# A nanobody against the helices of a DUF1844 protein

A tyrosine, its broad ring suited to packing against other side chains, marks the largely helical site of this target, a DUF1844 domain-containing protein from a Planctomycetota bacterium. The structures and effects described here came from a prediction model, and real binding may differ.

Target sequence: MACILPTLLHRASKGVIMSDASSALPEANFLTFCSGLCTQALMQLGEVPFPDSGQRQENLPFARYTIDILCILREKTQGNLTQEERSYLDAAIEDLQTRMAQKQS

Starting nanobody: QVQLVESGGGLVQAGGSLRLSCAASGFTASLHNMHWYRQAPGKEREWVAAIELGGRSTHYADSVKGRFTISRDNAKNTVYLQMNSLKPEDTAVYYCNVELLLAGGGSLHYWGQGTQVTVSS

Predicted complex (target, then binder):
Amino acid sequence: MACILPTLLHRASKGVIMSDASSALPEANFLTFCSGLCTQALMQLGEVPFPDSGQRQENLPFARYTIDILCILREKTQGNLTQEERSYLDAAIEDLQTRMAQKQS
Amino acid sequence: QVQLVESGGGLVQAGGSLRLSCAASGFTASLHNMHWYRQAPGKEREWVAAIELGGRSTHYADSVKGRFTISRDNAKNTVYLQMNSLKPEDTAVYYCNVELLLAGGGSLHYWGQGTQVTVSS
């Protein structure tokens, strides 16, 4: 697999953590596709800042939609995933559902 | 809040070993690509090692292959860098990095504050 080496941003001297974005494309496969949806849900849950604004925004209906898409993917691919792919998808859905539940309680 | 806290750096003699730890919080480390980078004085930050999301596939820079091992303990949400056979040229600040892949391509990176490794000859 080709390793994506992003361009680095220098950290601020006072310990402020800087984020950066890379335009490099990952290898197209089921894991990287699901990982992208997981990131999208995290942004919609307000757990990760949006790259354009650098701001956290909570939009639970959109997060629910993205989580539902992951659940549909799990159903539609049943019996057709490697153990690694199935374990990832189960773990990602569990993580996101737990976070959603905490936001709604 | 995504947070990465490195530890385990220090002063060690050439030929020695160190194990760096990167404690992750605010995200589940096994769901994302995790990296170690390092930066020596007066040099550009360079990539050292990666462990891929979802599995145990690992990758290393040529300069550290066979000497360094990246690993992940999912129960502790922690990534490690075992550094053996250390050389003076390994002297650097070591940074943990999480790479969150974006659905449309590209990725977001978050960095820890770094931990100093000094290898004396």
């Amino acid at each position: 697999m080709a390793c994506i080496l992003p361009t680095l941003l220098h950290r601020a001297s006072k310990g402020v953590i800087m984020s950066d974005a890379s335009s490099a494309l990952p290898e197209a496969n089921f894991l990287t596709f699901c990982s992208g949806l997981c990131t999208q849900a995290l942004m919609q849950l307000g757990e990760v800042p949006f790259p354009d604004s650098g701001q956290r925004q909570e939009n639970l209906p959109f997060a629910r939609y993205t989580i539902d898409i992951l659940c549909i993917l799990r159903e539609k691919t049943q019996g057709n995933l490697t153990q690694e792919e199935r374990s990832y998808l189960d773990a990602a859905i569990e993580d996101l559902q737990t976070r959603m539940a905490q936001k709604q309680s | 809040q995504v947070q990465l806290v490195e530890s385990g750096g220090g002063l060690v003699q050439a030929g020695g070993s160190l194990r760096l730890s990167c404690a992750a919080s605010g995200f589940t480390a096994s769901l994302h690509n995790m990296h170690w980078y390092r930066q020596a004085p007066g040099k550009e930050r360079e990539w050292v090692a990666a462990i891929e999301l979802g599995g145990r596939s690992t990758h290393y820079a040529d300069s550290v292959k066979g000497r360094f091992t990246i690993s992940r303990d999912n129960a502790k949400n922690t990534v490690y860098l075992q550094m053996n056979s250390l050389k003076p040229e390994d002297t650097a600040v070591y940074y943990c990095n999480v790479e969150l892949l974006l659905a449309g391509g590209g990725s977001l990176h978050y960095w820890g504050q770094g931990t100093q490794v000094t290898v004396s000859s």

Numbering is sequential along each chain. Initially, the binder's CDR1 loop lay against target Tyr88, Ala91, Ala92 and Asp95, CDR2 reached Glu84 and Ser35, and CDR3 ran past Thr39 toward Val48 and Pro51. Mutated residues always belong to the binder, and the partners they touch belong to the target.

## CDR3 beside Ser35 and Thr39

Round 1 tried Glu52→Ile + Leu101→Asp + Gly104→Asn. Leu101 packed against Thr32 and hydrogen-bonded through its backbone to Thr39, Gly104 grazed Leu25, and Glu52 had no steady partner. Predicted binding was about unchanged, so the starting design stayed. Asp101 added a hydrogen bond to Ser35, but backbone bonds to Arg99 and Glu84 vanished elsewhere, perhaps cancelling the benefit.

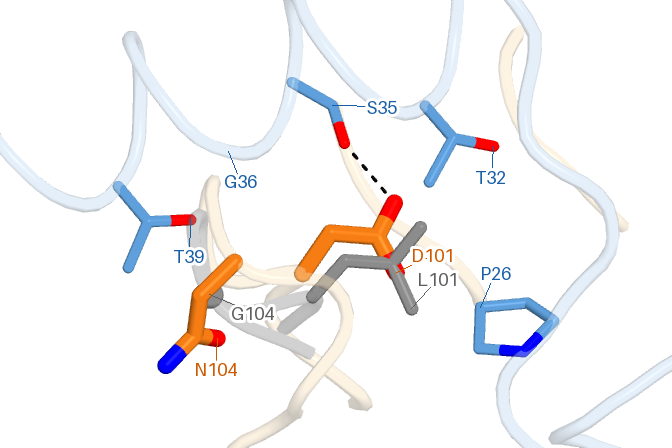
Leu101→Asp and Gly104→Asn near target Thr32, Ser35 and Thr39, with old side chains gray, new ones orange and target residues blue. Dashes in these pictures mark polar contacts in a single prediction; the description keeps to bonds found in a majority of the models.

Round 2 combined Ser57→Arg + Leu101→Asn, replacing a serine without steady contacts and the same leucine beside Thr32. The pair came out ahead in the prediction and became the best design so far. Asn101 hydrogen-bonded to Ser35 and kept the Thr39 bond, while Arg57 found no steady partner. A neutral amide plausibly suits the serine hydroxyl, although neither mutation was tested alone.

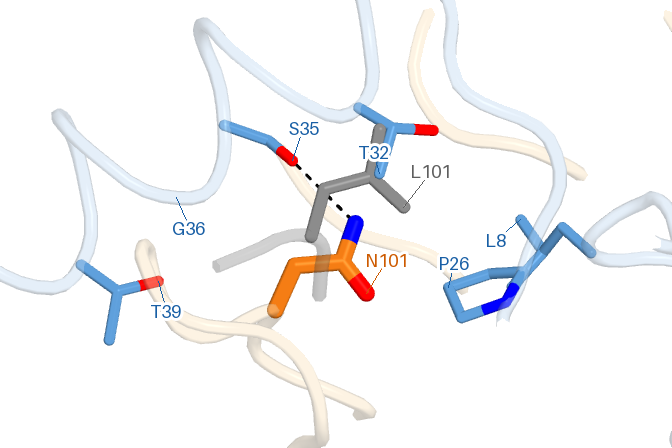
Leu101→Asn beside target Thr32, Ser35 and Thr39.

## The CDR2 turn and the flank of CDR3

In round 3, Gly54→Arg + His109→Met changed a glycine that brushed Glu84 and Tyr88 and a histidine that now lacked steady contacts. The modelled interaction got weaker, and both were dropped. Arg54 hydrogen-bonded to Ser87 and packed on Tyr88, while Met109 gained nothing. The new contacts may not have repaid the loss of glycine's flexibility.

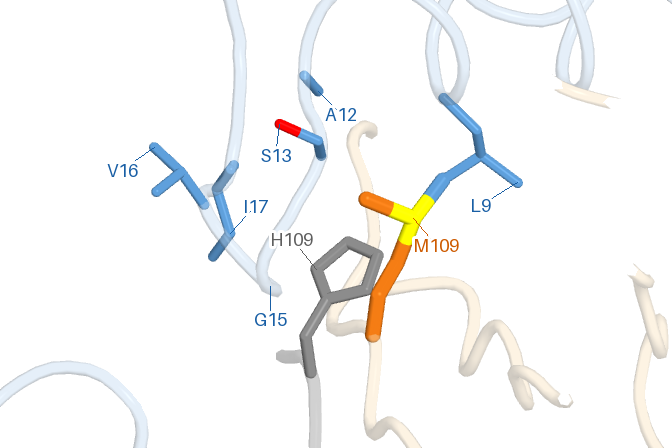
His109→Met near target Ala12, Val16 and Ile17.

Leu102→Asp + Tyr110→Asn followed in round 4. Leu102 lightly touched Gly36, Thr39 and Met43, and Tyr110 rested on Val48 and Pro49. This design fell far behind in the prediction and was discarded. Neither replacement held a steady contact, probably because short polar side chains cover these largely nonpolar surfaces poorly.

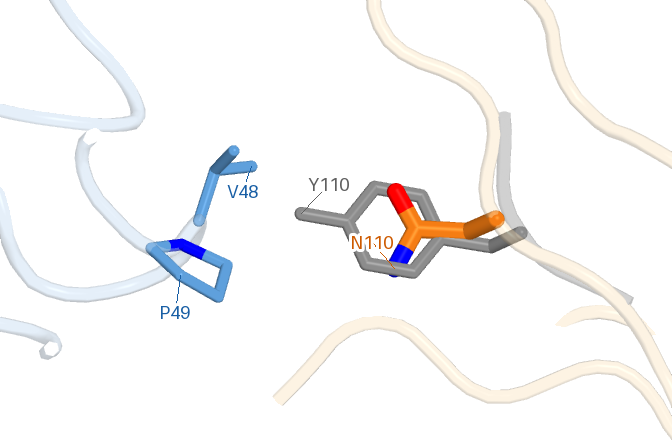
Tyr110→Asn beside target Val48 and Pro49.

## Around Tyr88

Round 5 introduced Leu31→Gln + Leu53→Tyr. Binder Leu31 packed against Tyr88, Ala91, Ala92 and Asp95, with a backbone bond to Tyr88, while Leu53 touched Tyr88 and the target's own Leu31. The pair was predicted to impair binding severely and was rejected. The model could not place this binder with confidence, so no new contacts could be read. Burying an amide or crowding in a ring could each have been responsible.

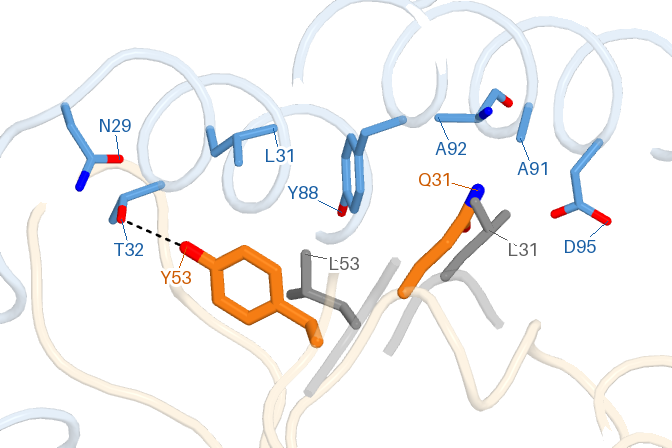
Leu31→Gln and Leu53→Tyr near target Leu31, Tyr88, Ala91 and Ala92.

Round 6 made a single mutation, Ser30→Phe, where the serine only skimmed Tyr88. It was predicted to strengthen binding and joined the best design so far. Phe30 packed on Tyr88 and Ala91, suggesting that its ring covered nonpolar surface the serine had left exposed.

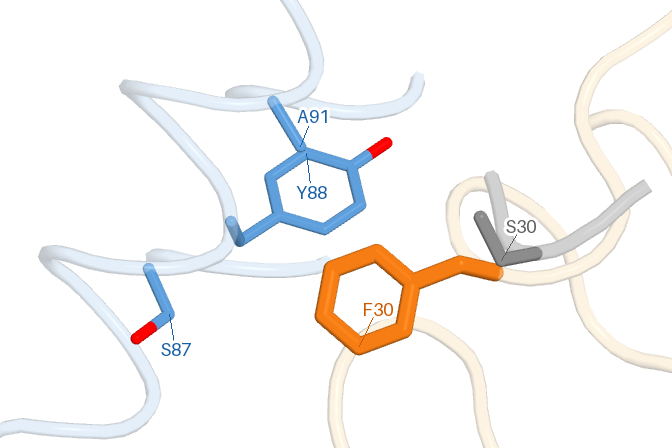
Ser30→Phe beside target Ser87, Tyr88 and Ala91.

## CDR3 and the neighbouring CDR1

Round 7 brought Asn33→Val + Glu99→Pro + Ser107→Ala. Asn33 and Glu99 grazed Leu8, and Ser107 shared a backbone hydrogen bond with Ser22. Predicted binding became much weaker, and none was kept. The replacements had no steady contacts, and binder Gly26, Phe30 and Leu100 lost their respective holds on Arg99, Tyr88 and Thr39. Proline, which restricts the backbone, may have distorted CDR3.

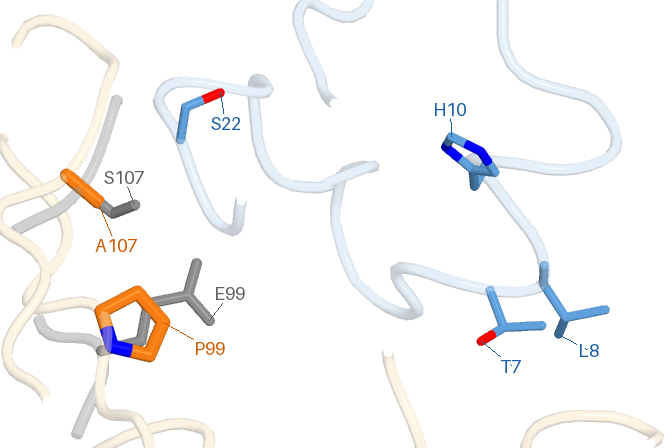
Ser107→Ala and Glu99→Pro near target Leu8 and Ser22.

In round 8, Phe30→Ala + Asn101→Leu removed the ring on Tyr88 and Ala91 and the amide bonded to Ser35. The variant came out behind in the prediction and was set aside. Ala30 scarcely reached Tyr88, and Leu101 traded the Ser35 bond for packing on Pro26 and Thr32. Either loss could have mattered.

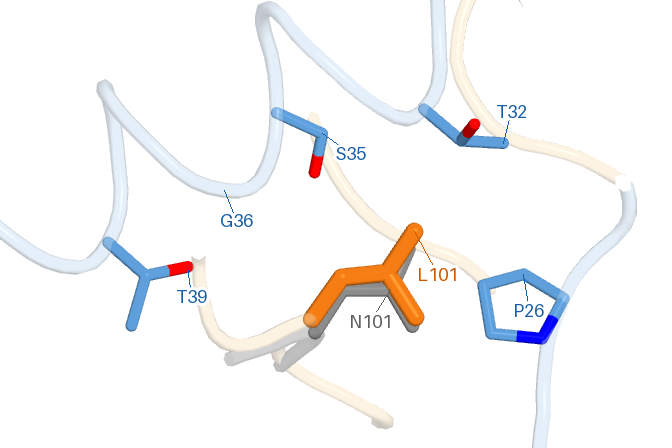
Asn101→Leu near target Pro26, Thr32 and Ser35.

Round 9 paired Phe30→Ser + His109→Asn, replacing the same ring and a histidine that now brushed Met18. The modelled interaction weakened, so Phe30 and His109 stayed. Ser30 only grazed Tyr88, and Asn109 had no steady partner. Given round 6, losing the ring was the likelier cause.

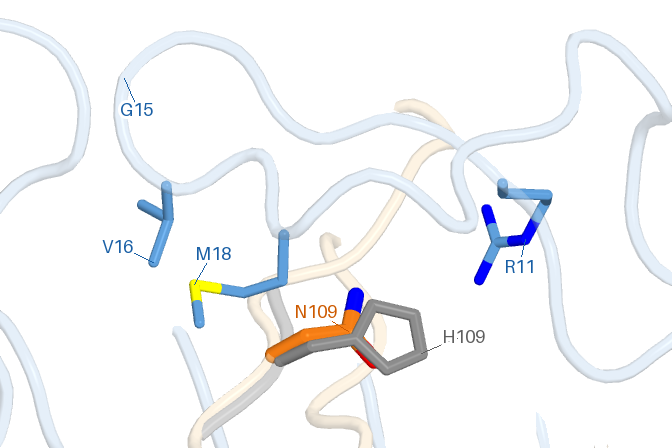
His109→Asn near target Val16 and Met18.

Round 10 tested Leu108→Asp + His109→Tyr, where the leucine packed on Ala21 and Pro51 and the histidine skimmed Met18. The prediction showed little difference, and the pair was not adopted. Asp108 lay loosely by Pro49 and Pro51, and Tyr109 held no steady contact. New packing elsewhere, including binder Tyr110 on Pro49, may have compensated.

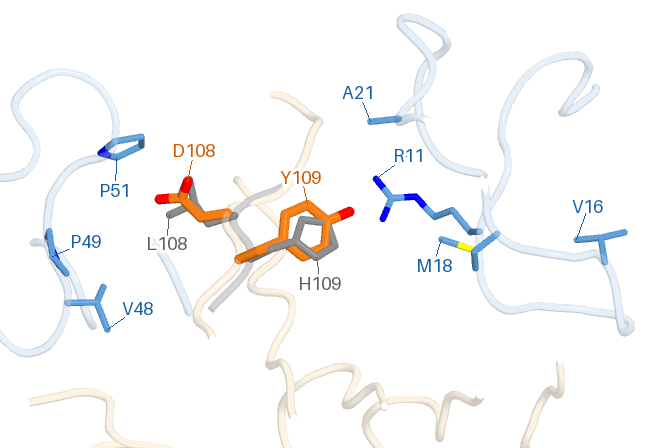
Leu108→Asp and His109→Tyr near target Met18, Ala21 and Pro51.

## CDR2 at Glu84 and the tip of CDR3

Round 11 applied Phe27→Ile + Gly54→Arg + Gly55→Leu. All the old contacts were light: Phe27 with Arg99, both glycines with Glu84, and Gly54 also with Tyr88. The set was predicted to weaken binding and was dropped. Ile27 still grazed Arg99, Arg54 again engaged Ser87 and Tyr88, and Leu55 packed on target Leu31 and Glu84. However, binder Phe30 slipped off Tyr88, possibly displaced by the arginine.

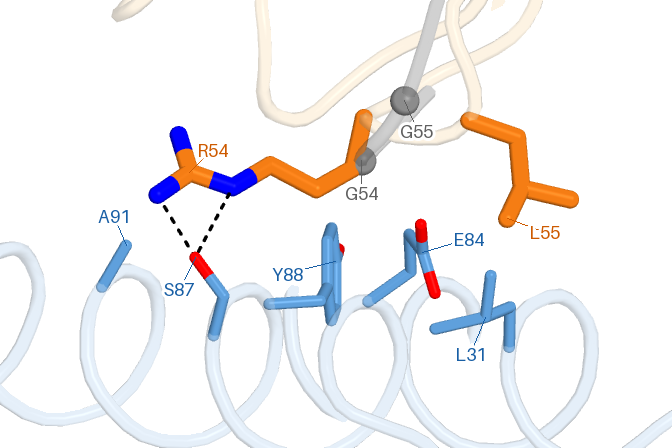
Gly54→Arg and Gly55→Leu near target Leu31, Glu84, Ser87 and Tyr88.

Gly55→Ser + Ala103→Leu + Gly104→Asn made up round 12. Gly55 brushed Glu84, Ala103 sat against Gly36, and Gly104 had no steady partner. Together they were predicted to improve binding, and all entered the best design so far. Ser55 packed on Glu84, Leu103 spread across Phe33, Gly36 and Leu37, and Asn104 grazed Leu25. A helical glycine leaves room for a partner's side chain, which leucine may have filled, though the credit cannot be divided.

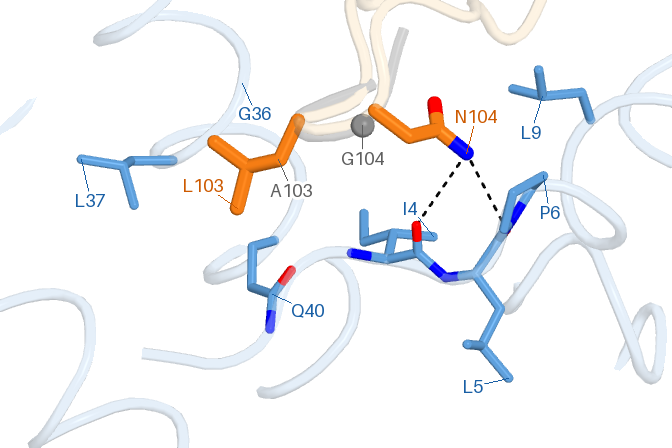
Ala103→Leu and Gly104→Asn near target Gly36, Leu37 and Gln40.

Round 13 isolated Gly54→Lys, at the glycine lying lightly against Glu84 and Tyr88. It came out behind in the prediction, and glycine stayed. Like arginine, lysine hydrogen-bonded to Ser87 and packed on Tyr88. The contacts alone did not explain the setback; this turn may need glycine's small size or backbone freedom.

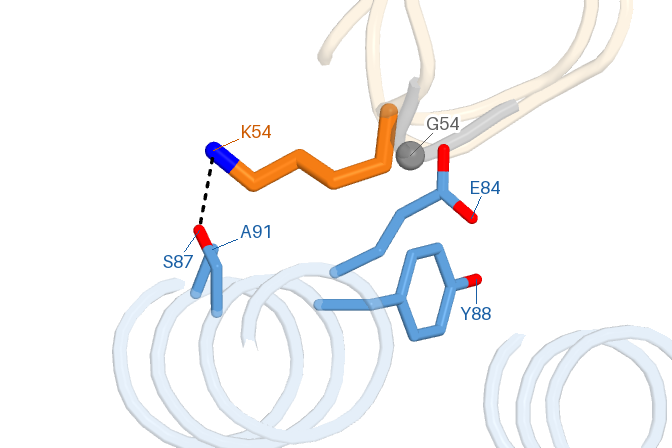
Gly54→Lys near target Glu84, Ser87 and Tyr88.

Round 14 tried Leu53→Val + Asn101→Leu + Leu103→Ser. Leu53 packed on target Leu31, Ser35 and Tyr88, Asn101 bonded to Ser35, and Leu103 covered Phe33, Gly36 and Leu37. The modelled interaction got weaker, and the set was rejected. Val53 reached only target Leu31, Leu101 packed without the Ser35 bond, and Ser103 exchanged its packing for a bond to the Gly36 backbone. A salt bridge that binder Arg57 had by then formed with Glu84 also broke, so several losses probably added up.

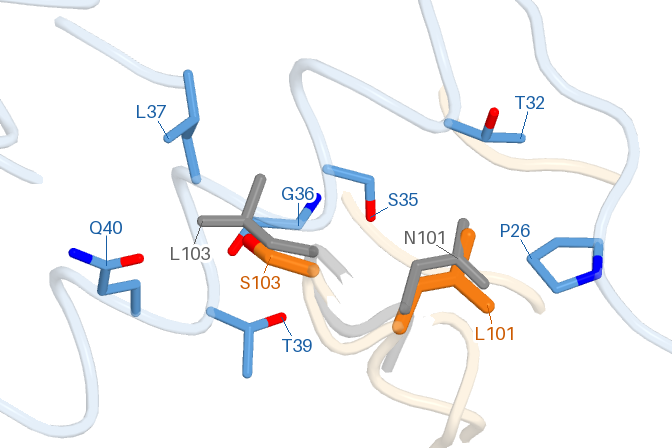
Asn101→Leu and Leu103→Ser near target Ser35, Gly36, Leu37 and Thr39.

## The Ala91 patch and Pro51

Round 15 combined Phe30→Leu + Leu102→Tyr + Leu108→Asp. Phe30 now packed on Ala91, Leu102 skimmed Gly36, Thr39 and Met43, and Leu108 rested on Pro51. Binding was predicted to weaken, so none was retained. Tyr102 packed on Thr39, Met43 and Pro51, but Leu30 made only glancing contacts, Asp108 had no steady partner, and binder Tyr110 left Val48. Those losses apparently outweighed the gain.

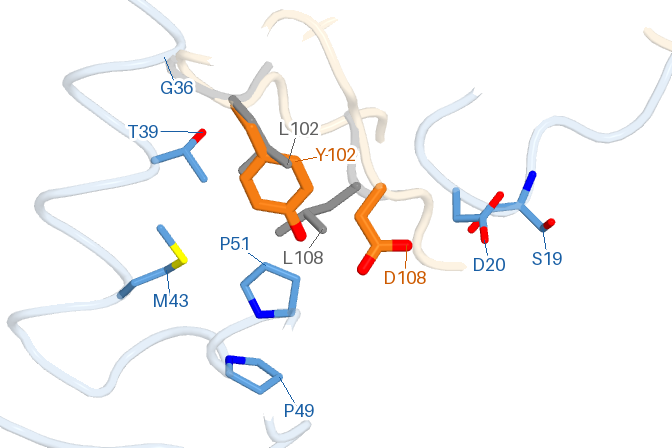
Leu102→Tyr and Leu108→Asp near target Thr39, Met43 and Pro51.

In round 16, Phe30→Trp + Leu31→Ser altered the ring on Ala91 and the leucine nestled among Tyr88, Ala91, Ala92 and Asp95. The design came out far behind in the prediction and was discarded. Trp30 barely met the helix, and Ser31 held only Tyr88. Serine probably left the leucine's niche underfilled, and the larger ring did not make up for it.

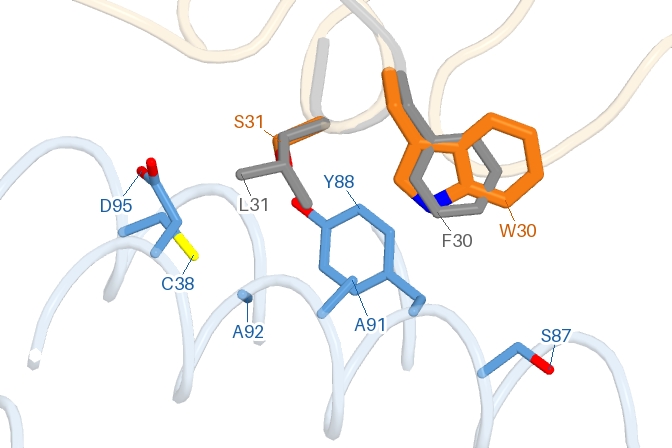
Leu31→Ser and Phe30→Trp near target Tyr88, Ala91, Ala92 and Asp95.

Round 17 changed that same leucine alone, with Leu31→Ile. The mutation was predicted to impair binding and was not kept. Ile31 retained the same partners and the backbone bond, so the contacts offered no explanation. Isoleucine branches closer to the backbone and may simply have fitted less well.

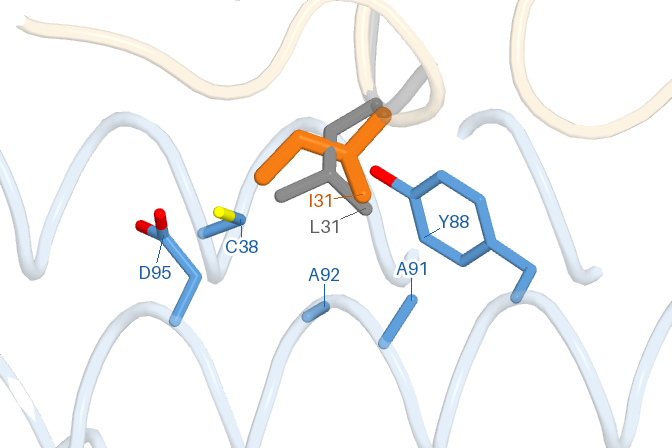
Leu31→Ile among target Tyr88, Ala91, Ala92 and Asp95.

## What this target wants

The best design overall came from round 12 and carried Ser30→Phe + Gly55→Ser + Ser57→Arg + Leu101→Asn + Ala103→Leu + Gly104→Asn. It came out far ahead of the start in the prediction, with a confidently modelled interface.

Final nanobody: QVQLVESGGGLVQAGGSLRLSCAASGFTAFLHNMHWYRQAPGKEREWVAAIELGSRRTHYADSVKGRFTISRDNAKNTVYLQMNSLKPEDTAVYYCNVELNLLNGGSLHYWGQGTQVTVSS

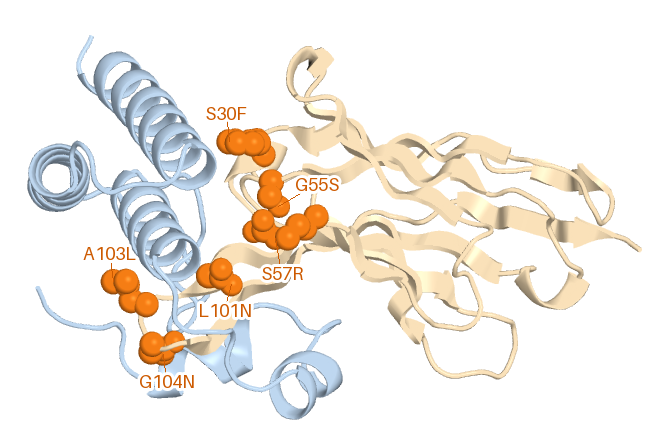
The whole final complex, with the target pale blue, the binder pale orange and side chains that differ from the start as orange spheres.

The predictions favor leucine at binder position 31, against target Tyr88, Ala91 and Ala92, with phenylalanine beside it at 30 and glycine at 54. Single mutations supported each of these choices.

Evidence from combined mutations favors a neutral hydrogen-bonding side chain at 101 for target Ser35, leucine at 103 over Phe33, Gly36 and Leu37, and leucine at 53. Binder Ser55 and Arg57 met target Glu84, while Leu100, Leu108 and Tyr110 supplied nonpolar cover along Thr39, Val48 and Pro51. Binder Gly26 and Thr28 kept their hydrogen bonds to target Arg99 and Asp95.

The predictions argue against long basic side chains at binder position 54 and against replacing Leu31, even with its isomer. Less directly, they disfavor proline at 99 and short polar residues at 102 and 110. Added contacts alone did not guarantee stronger predicted binding.